Interviewer: What chemical problem does this site on the ribosomal protein uL6 pose? The sequences are these.
Target, uL6: MIKGVTKGFQYKMRAVYAHFPINCVINPEGTQVEIRNFLGEKYIRKVEMAEGVKISTSTKQKDELILEGNDLEAVSQSAASVQQSTTVKKKDIRKFLDGIYVSEKTTVIQED
Starting binder: SSFLRILAYLYRQLVRYLEEAESPEELREIIEAAYDFYRNVRRRGSEREVRRWRRYFRDLVRIFRRRMRQ

Predicted starting complex, target first:
């Protein structure tokens, strides 16, 4: 018997780098990620999740972030914010390849 | 397979940059970035990911050589 169906949305993202490992530090609430050591820079990028979106690190895949929420636009916006935080102009080719990219988008159906 | 999607995205962007490049120096920078990334894929990727990027890289070299012959 199916009493209720809730749609959750899950975006997976991967950190990609040639030389400087990207370190992602997530606050305890899963509402903010700090992106550290991007291209060896000391500057720390801070990205806030949209309301209702939680970010976590994957336990199964190194350099993977998981964003989850019940509002597709919020999850998509949060993933875009993370990816855009490391976006560079094309004339900085080396910086372009390093970054954090969406690798998977999943709809998760939950039953009560 | 999720890393394969990122490889395809990066490949498409590199193709675009090679076609839009305005100088031989820019062309060389693009192909060098692609090669550096290939080394990273070899170190960290699965056999399938390495094979895929190897094929992409051969395509990028072909485009690079065509553009250099202007």
């Amino acid at each position: 018997m199916i009493k209720g169906v809730t749609k959750g949305f899950q975006y997976k993202m991967r950190a990609v780098y040639a030389h400087f490992p990207i370190n992602c530090v997530i606050n305890p609430e899963g509402t903010q990620v700090e992106i550290r050591n991007f291209l060896g820079e000391k500057y720390i990028r801070k990205v806030e999740m949209a309301e209702g979106v939680k970010i976590s690190t994957s336990t199964k895949q190194k350099d993977e972030l998981i964003l989850e929420g019940n509002d597709l636009e919020a999850v998509s916006q949060s993933a875009a914010s993370v990816q855009q935080s490391t976006t560079v102009k094309k004339k900085d080719i080396r910086k372009f390849l390093d970054g954090i990219y969406v690798s998977e988008k999943t709809t998760v159906i939950q039953e009560d | 397979s999720s890393f394969l999607r990122i490889l395809a995205y990066l490949y498409r962007q590199l193709v675009r940059y090679l076609e839009e490049a305005e100088s031989p120096e820019e062309l060389r920078e693009i192909i060098e970035a692609a090669y550096d990334f290939y080394r990273n894929v070899r170190r960290r990727g699965s056999e399938r990911e390495v094979r895929r990027w190897r094929r992409y890289f051969r395509d990028l070299v072909r485009i690079f050589r065509r553009r250099m012959r202007q």

Designer: It mixes two kinds of surface. V16, I93, F96, L97 and Y101 offer greasy and aromatic patches, while K12, R14, K90, R94 and K105 surround them with positive charge, relieved by a few acids such as E64 and D98. A binder has to cover the first without leaving the second unanswered. The starting design is a helical minibinder that lays I6, L10, L14, Y17 and F37 over the nonpolar part. Every structure and every ranking discussed here is a model's prediction; no assay has measured any of it.

Interviewer: The first design carries A33K/F37M. What do those residues do beforehand?

Designer: Both sit on the binder's second helix. A33 only grazes the target's I93 and L97, while F37 rests against V16 and L97. The double mutant comes out ahead in the prediction and becomes the current lead. K33 now lies along A18, R94 and L97, hydrogen-bonds to the backbone of R94 and forms a salt bridge with D98; M37 covers A18 and L97. The whole pose shifts, so credit can't be divided, but lysine's charge plausibly suits D98.

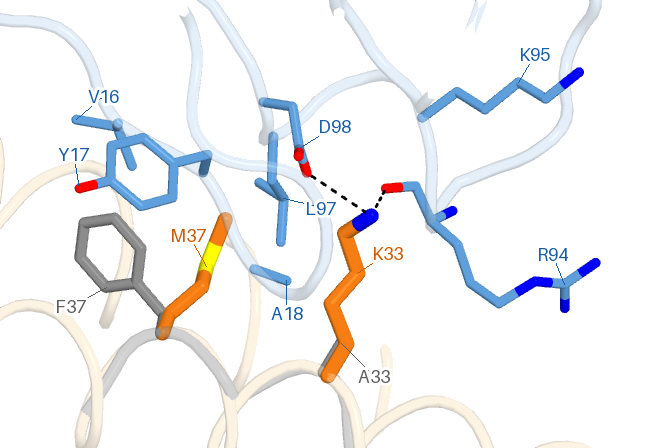
A33K/F37M near the target's R94, L97 and D98, with the old binder in gray, the new one in orange and the target's residues in blue. Dashes in these pictures mark polar contacts in a single prediction; the text counts only contacts that most of the models share.

Interviewer: Next is Y17M/K33E, on that lead.

Designer: The binder's Y17, on the first helix, leans on I93 and L97. K33 has the D98 and R94 contacts just described. In the prediction this design falls behind, and the lead stands. The model finds no dependable placement for it, so new contacts can't be read. One likely factor is that glutamate brings negative charge to where lysine was paired with D98.

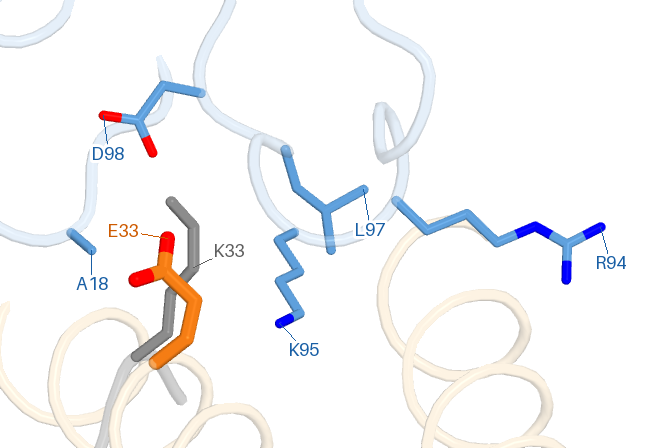
K33E beside the target's A18, R94, L97 and D98.

Interviewer: And E29M/E49S?

Designer: E29, on the second helix, touches R94 and pairs with its charge; E49, on the third, forms a salt bridge with the target's R14. The design comes out behind, so the lead is kept. Again there is no trustworthy pose to inspect. Both mutations remove a negative charge that faced an arginine, which may be the cost.

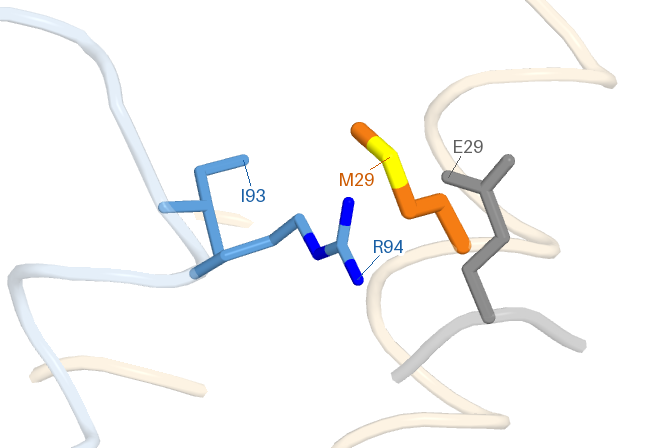
E29M beside the target's I93 and R94.

Interviewer: R39G changes a single residue. What is at stake there?

Designer: Nothing obvious at the interface: R39 is on the second helix but has no steady contact with the target. Even so, the prediction puts the mutant behind, and the lead is unchanged. The new pose is unreliable, and the contacts don't explain the loss.

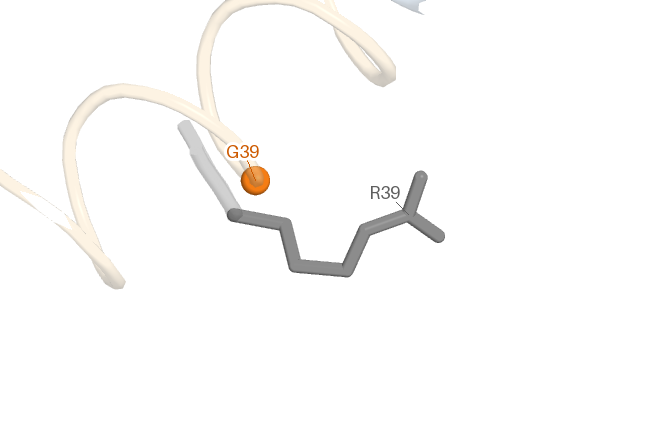
R39G on the binder's second helix, with no target residue close enough to be drawn.

Interviewer: What about I6L/M37I, two swaps between nonpolar residues?

Designer: I6, on the first helix, sits against Y101 and S103, and M37 covers A18 and L97. This one comes out far behind, and the lead stays. No pose is firm enough to show why. Polarity hardly changes, so the shape of the side chains is a more likely culprit, though the pair can't say which one.

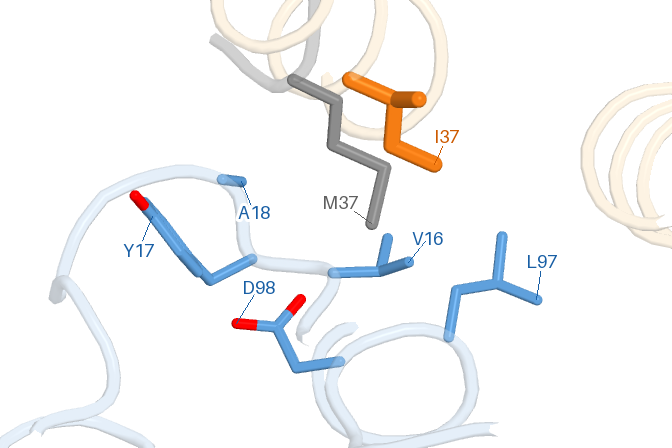
M37I near the target's V16, A18 and L97.

Interviewer: Then Q13R.

Designer: Q13 is on the first helix, resting on L97. With arginine there, the design ranks behind in the prediction and is not carried forward. Its interface is not predicted with any certainty. A longer, charged side chain may simply fit poorly beside a leucine.

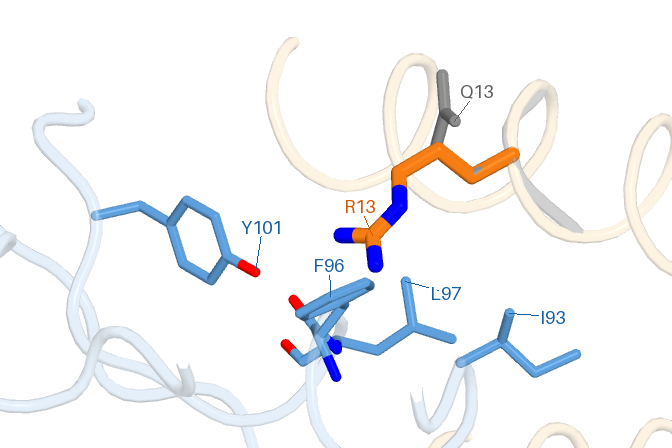
Q13R laid onto the earlier design's pose, near the target's I93, F96, L97 and Y101.

Interviewer: S2G/M37F brings phenylalanine back at position 37. What does it replace?

Designer: M37, with its A18 and L97 contacts, while S2 in the opening loop merely brushes S103. The result is about level with the lead, which stays in place. G2 still brushes S103, and F37 reaches V16, L97, D98 and the target's own Y17 and A18. The binder's Y17 and E20 also gain contacts with R94, but L10 lets go of V16 and E29 loses its salt bridge with R94. Those gains and losses may roughly cancel.

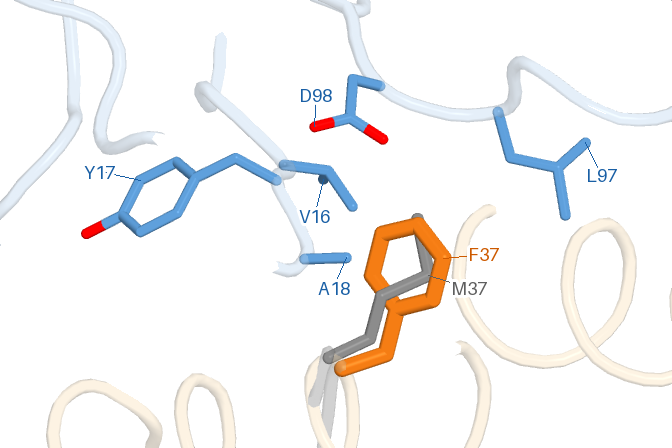
M37F near the target's V16, Y17, A18, L97 and D98.

Interviewer: Now E26R/E49L.

Designer: E26, on the second helix, sits near I93 with little real contact; E49 holds its salt bridge with the target's R14. The design drops far behind in the prediction, leaving the lead as it was. The model offers no settled interface. Together the mutations strip negative charge from a binder facing a strongly basic surface, and arginine adds more positive charge, a plausible reason for the loss.

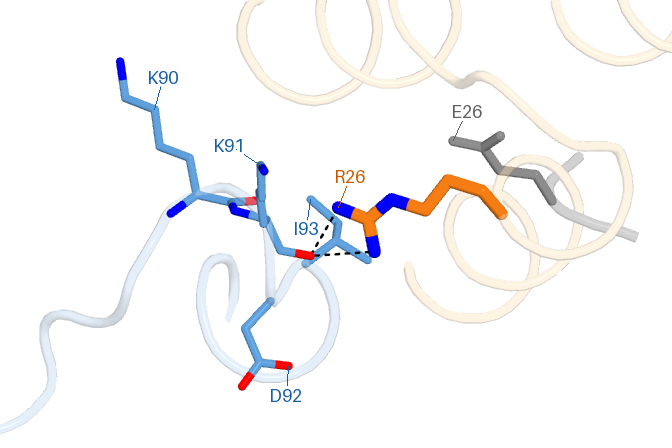
E26R near the target's K90, K91, D92 and I93.

Interviewer: Q13F/Y17A moves an aromatic ring along the first helix. What is there before?

Designer: Q13 lies on L97, and the binder's Y17 on I93 and L97. This too comes out behind, so it is set aside. The predicted pose is too uncertain to read. Alanine gives up most of the tyrosine's contact surface, which may outweigh anything F13 adds, but the two were not separated.

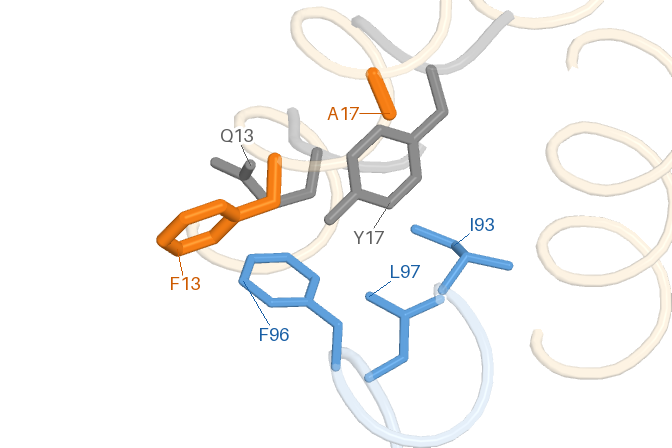
Q13F/Y17A near the target's I93, F96 and L97.

Interviewer: F3L/M37F, again from the current lead?

Designer: Yes. F3, at the start of the first helix, touches the target's R14 and V16; M37 covers A18 and L97. The pair moves ahead and becomes the new lead. L3 keeps only R14, and F37 takes V16 and L97. S1 now hydrogen-bonds to R14 and E64 through its backbone, and to E64 through its side chain as well. L10 loses V16, the binder's Y17 loses L97 and D36 loses A18. The new polar contacts at S1 may pay for those losses.

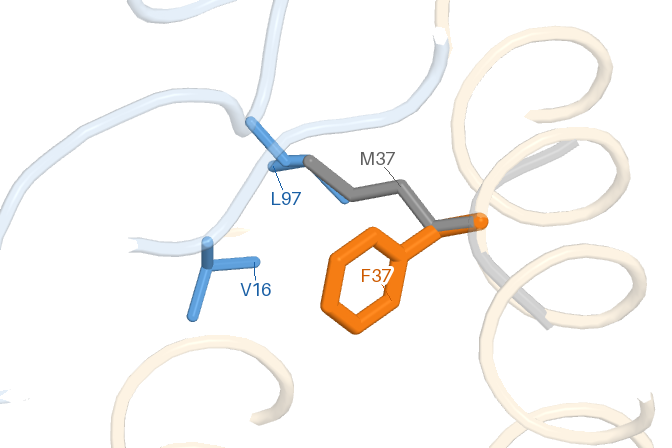
M37F near the target's V16 and L97, with the old binder laid onto the new pose.

Interviewer: I6L returns, this time as I6L/R44Y.

Designer: In this lead I6 touches R14, V16, Y101, V102 and S103. R44, on the second helix, stacks up against the target's Y17, hydrogen-bonds to it and pairs with D63. The prediction places the double mutant far behind, and the lead holds. There is no reliable pose. Tyrosine can't replace arginine's charge opposite D63, but I6L may matter as much.

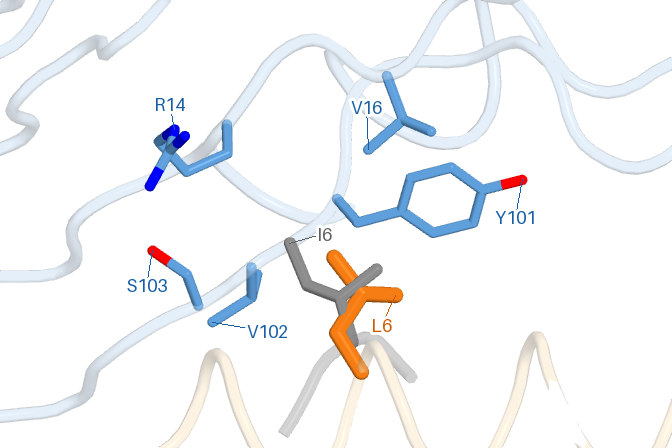
I6L near the target's R14, V16, Y101, V102 and S103.

Interviewer: And I30L/N40A?

Designer: Both are on the second helix. I30 has no lasting contact, and N40 hydrogen-bonds to the backbone of the target's Y17. This design comes out ahead and takes over as lead. L30 now reaches I93 and F96, while A40 just skims the target's Y17 and A18. L14 gains F96, R43 hydrogen-bonds to the backbone of A18, and R5 loses S103. The added nonpolar contact from L30 may help, and R43 may cover for the lost asparagine.

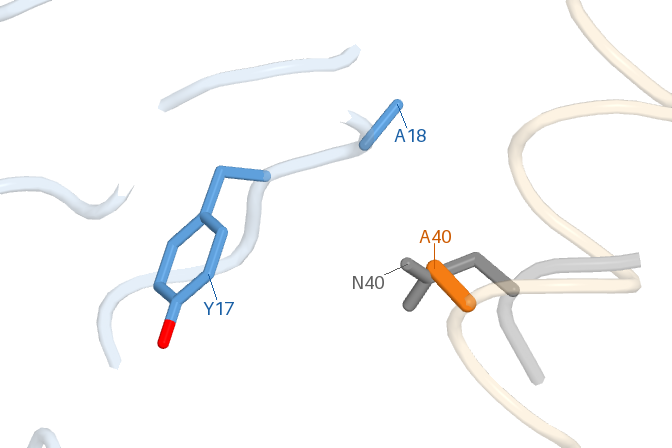
N40A beside the target's Y17 and A18.

Interviewer: K33G/F37M undoes one mutation and removes a lysine. What would be lost?

Designer: K33 hydrogen-bonds to the backbone of R94 and lies against R94 and L97; F37 covers V16 and L97. Despite those contacts, the new design is ahead in the prediction and becomes the lead. G33 scarcely meets R94 and L97, and M37 keeps both of its predecessor's contacts. E26 gains I93, and E32 forms a salt bridge with R94. Losing the bulky lysine may give E32 room.

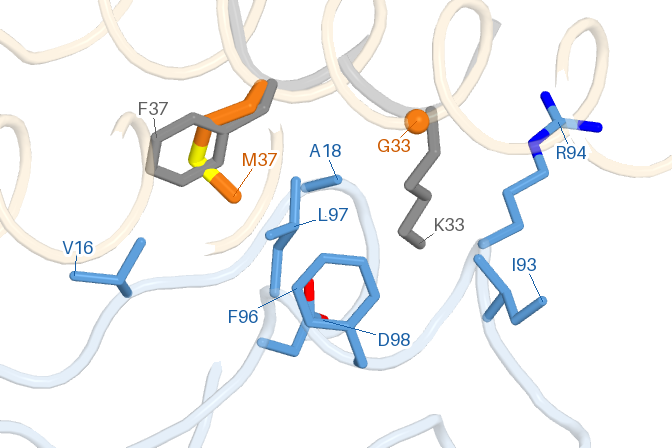
K33G/F37M near the target's V16, I93, R94, F96 and L97.

Interviewer: I6L/R44K keeps the positive charge at 44. Does that change the picture?

Designer: I6 has the same five contacts as before, and R44 rests on the target's Y17. The outcome is far behind once more, with the lead retained and no usable pose. Loss of charge at 44 can't be the reason here. I6L is the mutation shared by all three designs that contain it, each far behind, so suspicion falls there, though it is never tested alone.

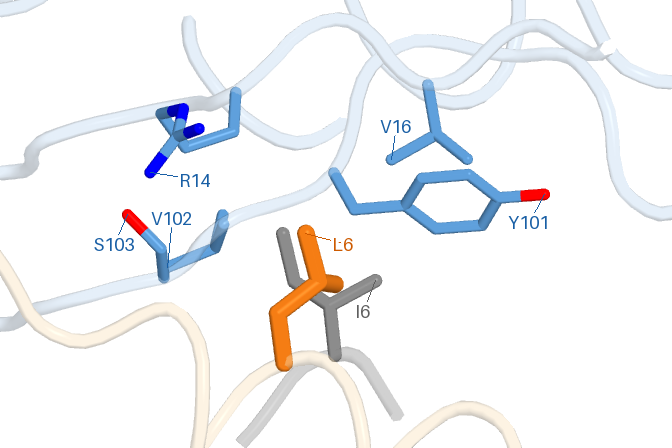
I6L near the target's R14, V16, Y101, V102 and S103.

Interviewer: L14A trims a nonpolar side chain on the first helix. What does L14 cover?

Designer: F96 and L97. The smaller residue puts the design ahead, and it becomes the lead; as a lone mutation, it earns the credit. A14 still meets F96 but not L97. Y9 gains a hydrogen bond to Q83, the binder's Y17 regains I93, and M37 reaches the target's Y17. Less bulk at 14 may let these neighbors settle better.

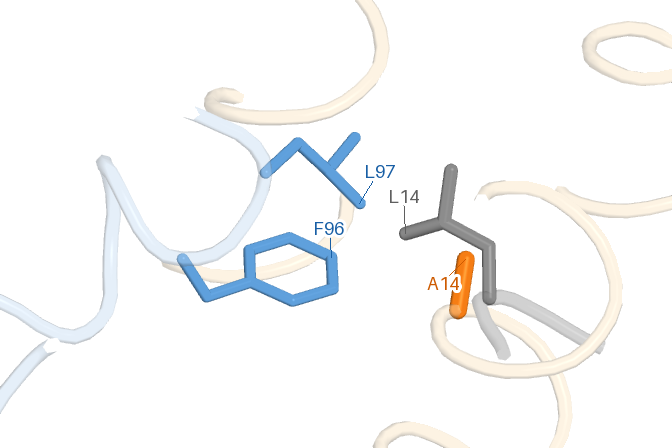
L14A beside the target's F96 and L97.

Interviewer: And M37L?

Designer: M37 touches V16, L97 and the target's Y17. Leucine comes out level with the lead, which therefore stays. L37 keeps only L97, and I6 loses V16. The two side chains are similar in size and polarity, which may be why the prediction hardly separates them.

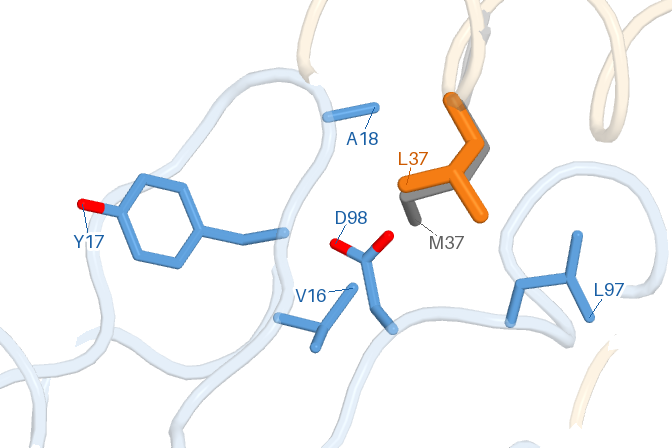
M37L near the target's V16, Y17, A18, L97 and D98.

Interviewer: Which design stands at the end?

Designer: The L14A design, predicted far ahead of the start. It carries F3L, L14A, I30L, A33G, F37M and N40A.
Final binder: SSLLRILAYLYRQAVRYLEEAESPEELRELIEGAYDMYRAVRRRGSEREVRRWRRYFRDLVRIFRRRMRQ

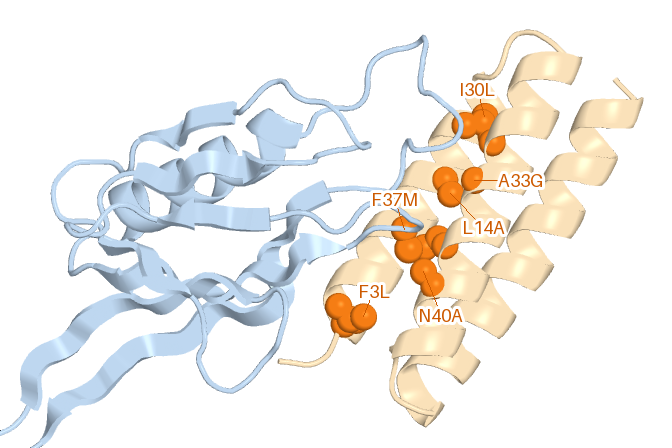
The whole final complex, with the target in pale blue, the binder in pale orange and the side chains that differ from the start as orange spheres.

Interviewer: So what does this target want from a binder?

Designer: The predictions favor a nonpolar core ringed by acids. I6 should stay isoleucine, since it spans R14 to S103 and every design with leucine there falls far behind, always with a partner mutation. L10 and the binder's Y17 cover the greasy patch around I93, F96, L97 and Y101; replacing that tyrosine looks unwise, though it is only tried in pairs. Position 14 prefers a small residue. Leucine at 30 suits I93 and F96. Position 37 accepts methionine, phenylalanine or leucine, while isoleucine is doubtful.

Around that core, E26, E32 and D36 answer K90 and R94, so acids belong there and added positive charge is a risk. E49 also seems worth keeping, although it makes no contact in the final model. R43 and R44 serve the target's A18 and Y17. Position 33 does well with glycine at the end, even though lysine helps earlier, and 40 tolerates alanine. The things to avoid are a larger residue at 13, glycine at 39, and judging a mutation only by the contacts it removes: K33G, N40A and L14A all give some up in designs that move ahead.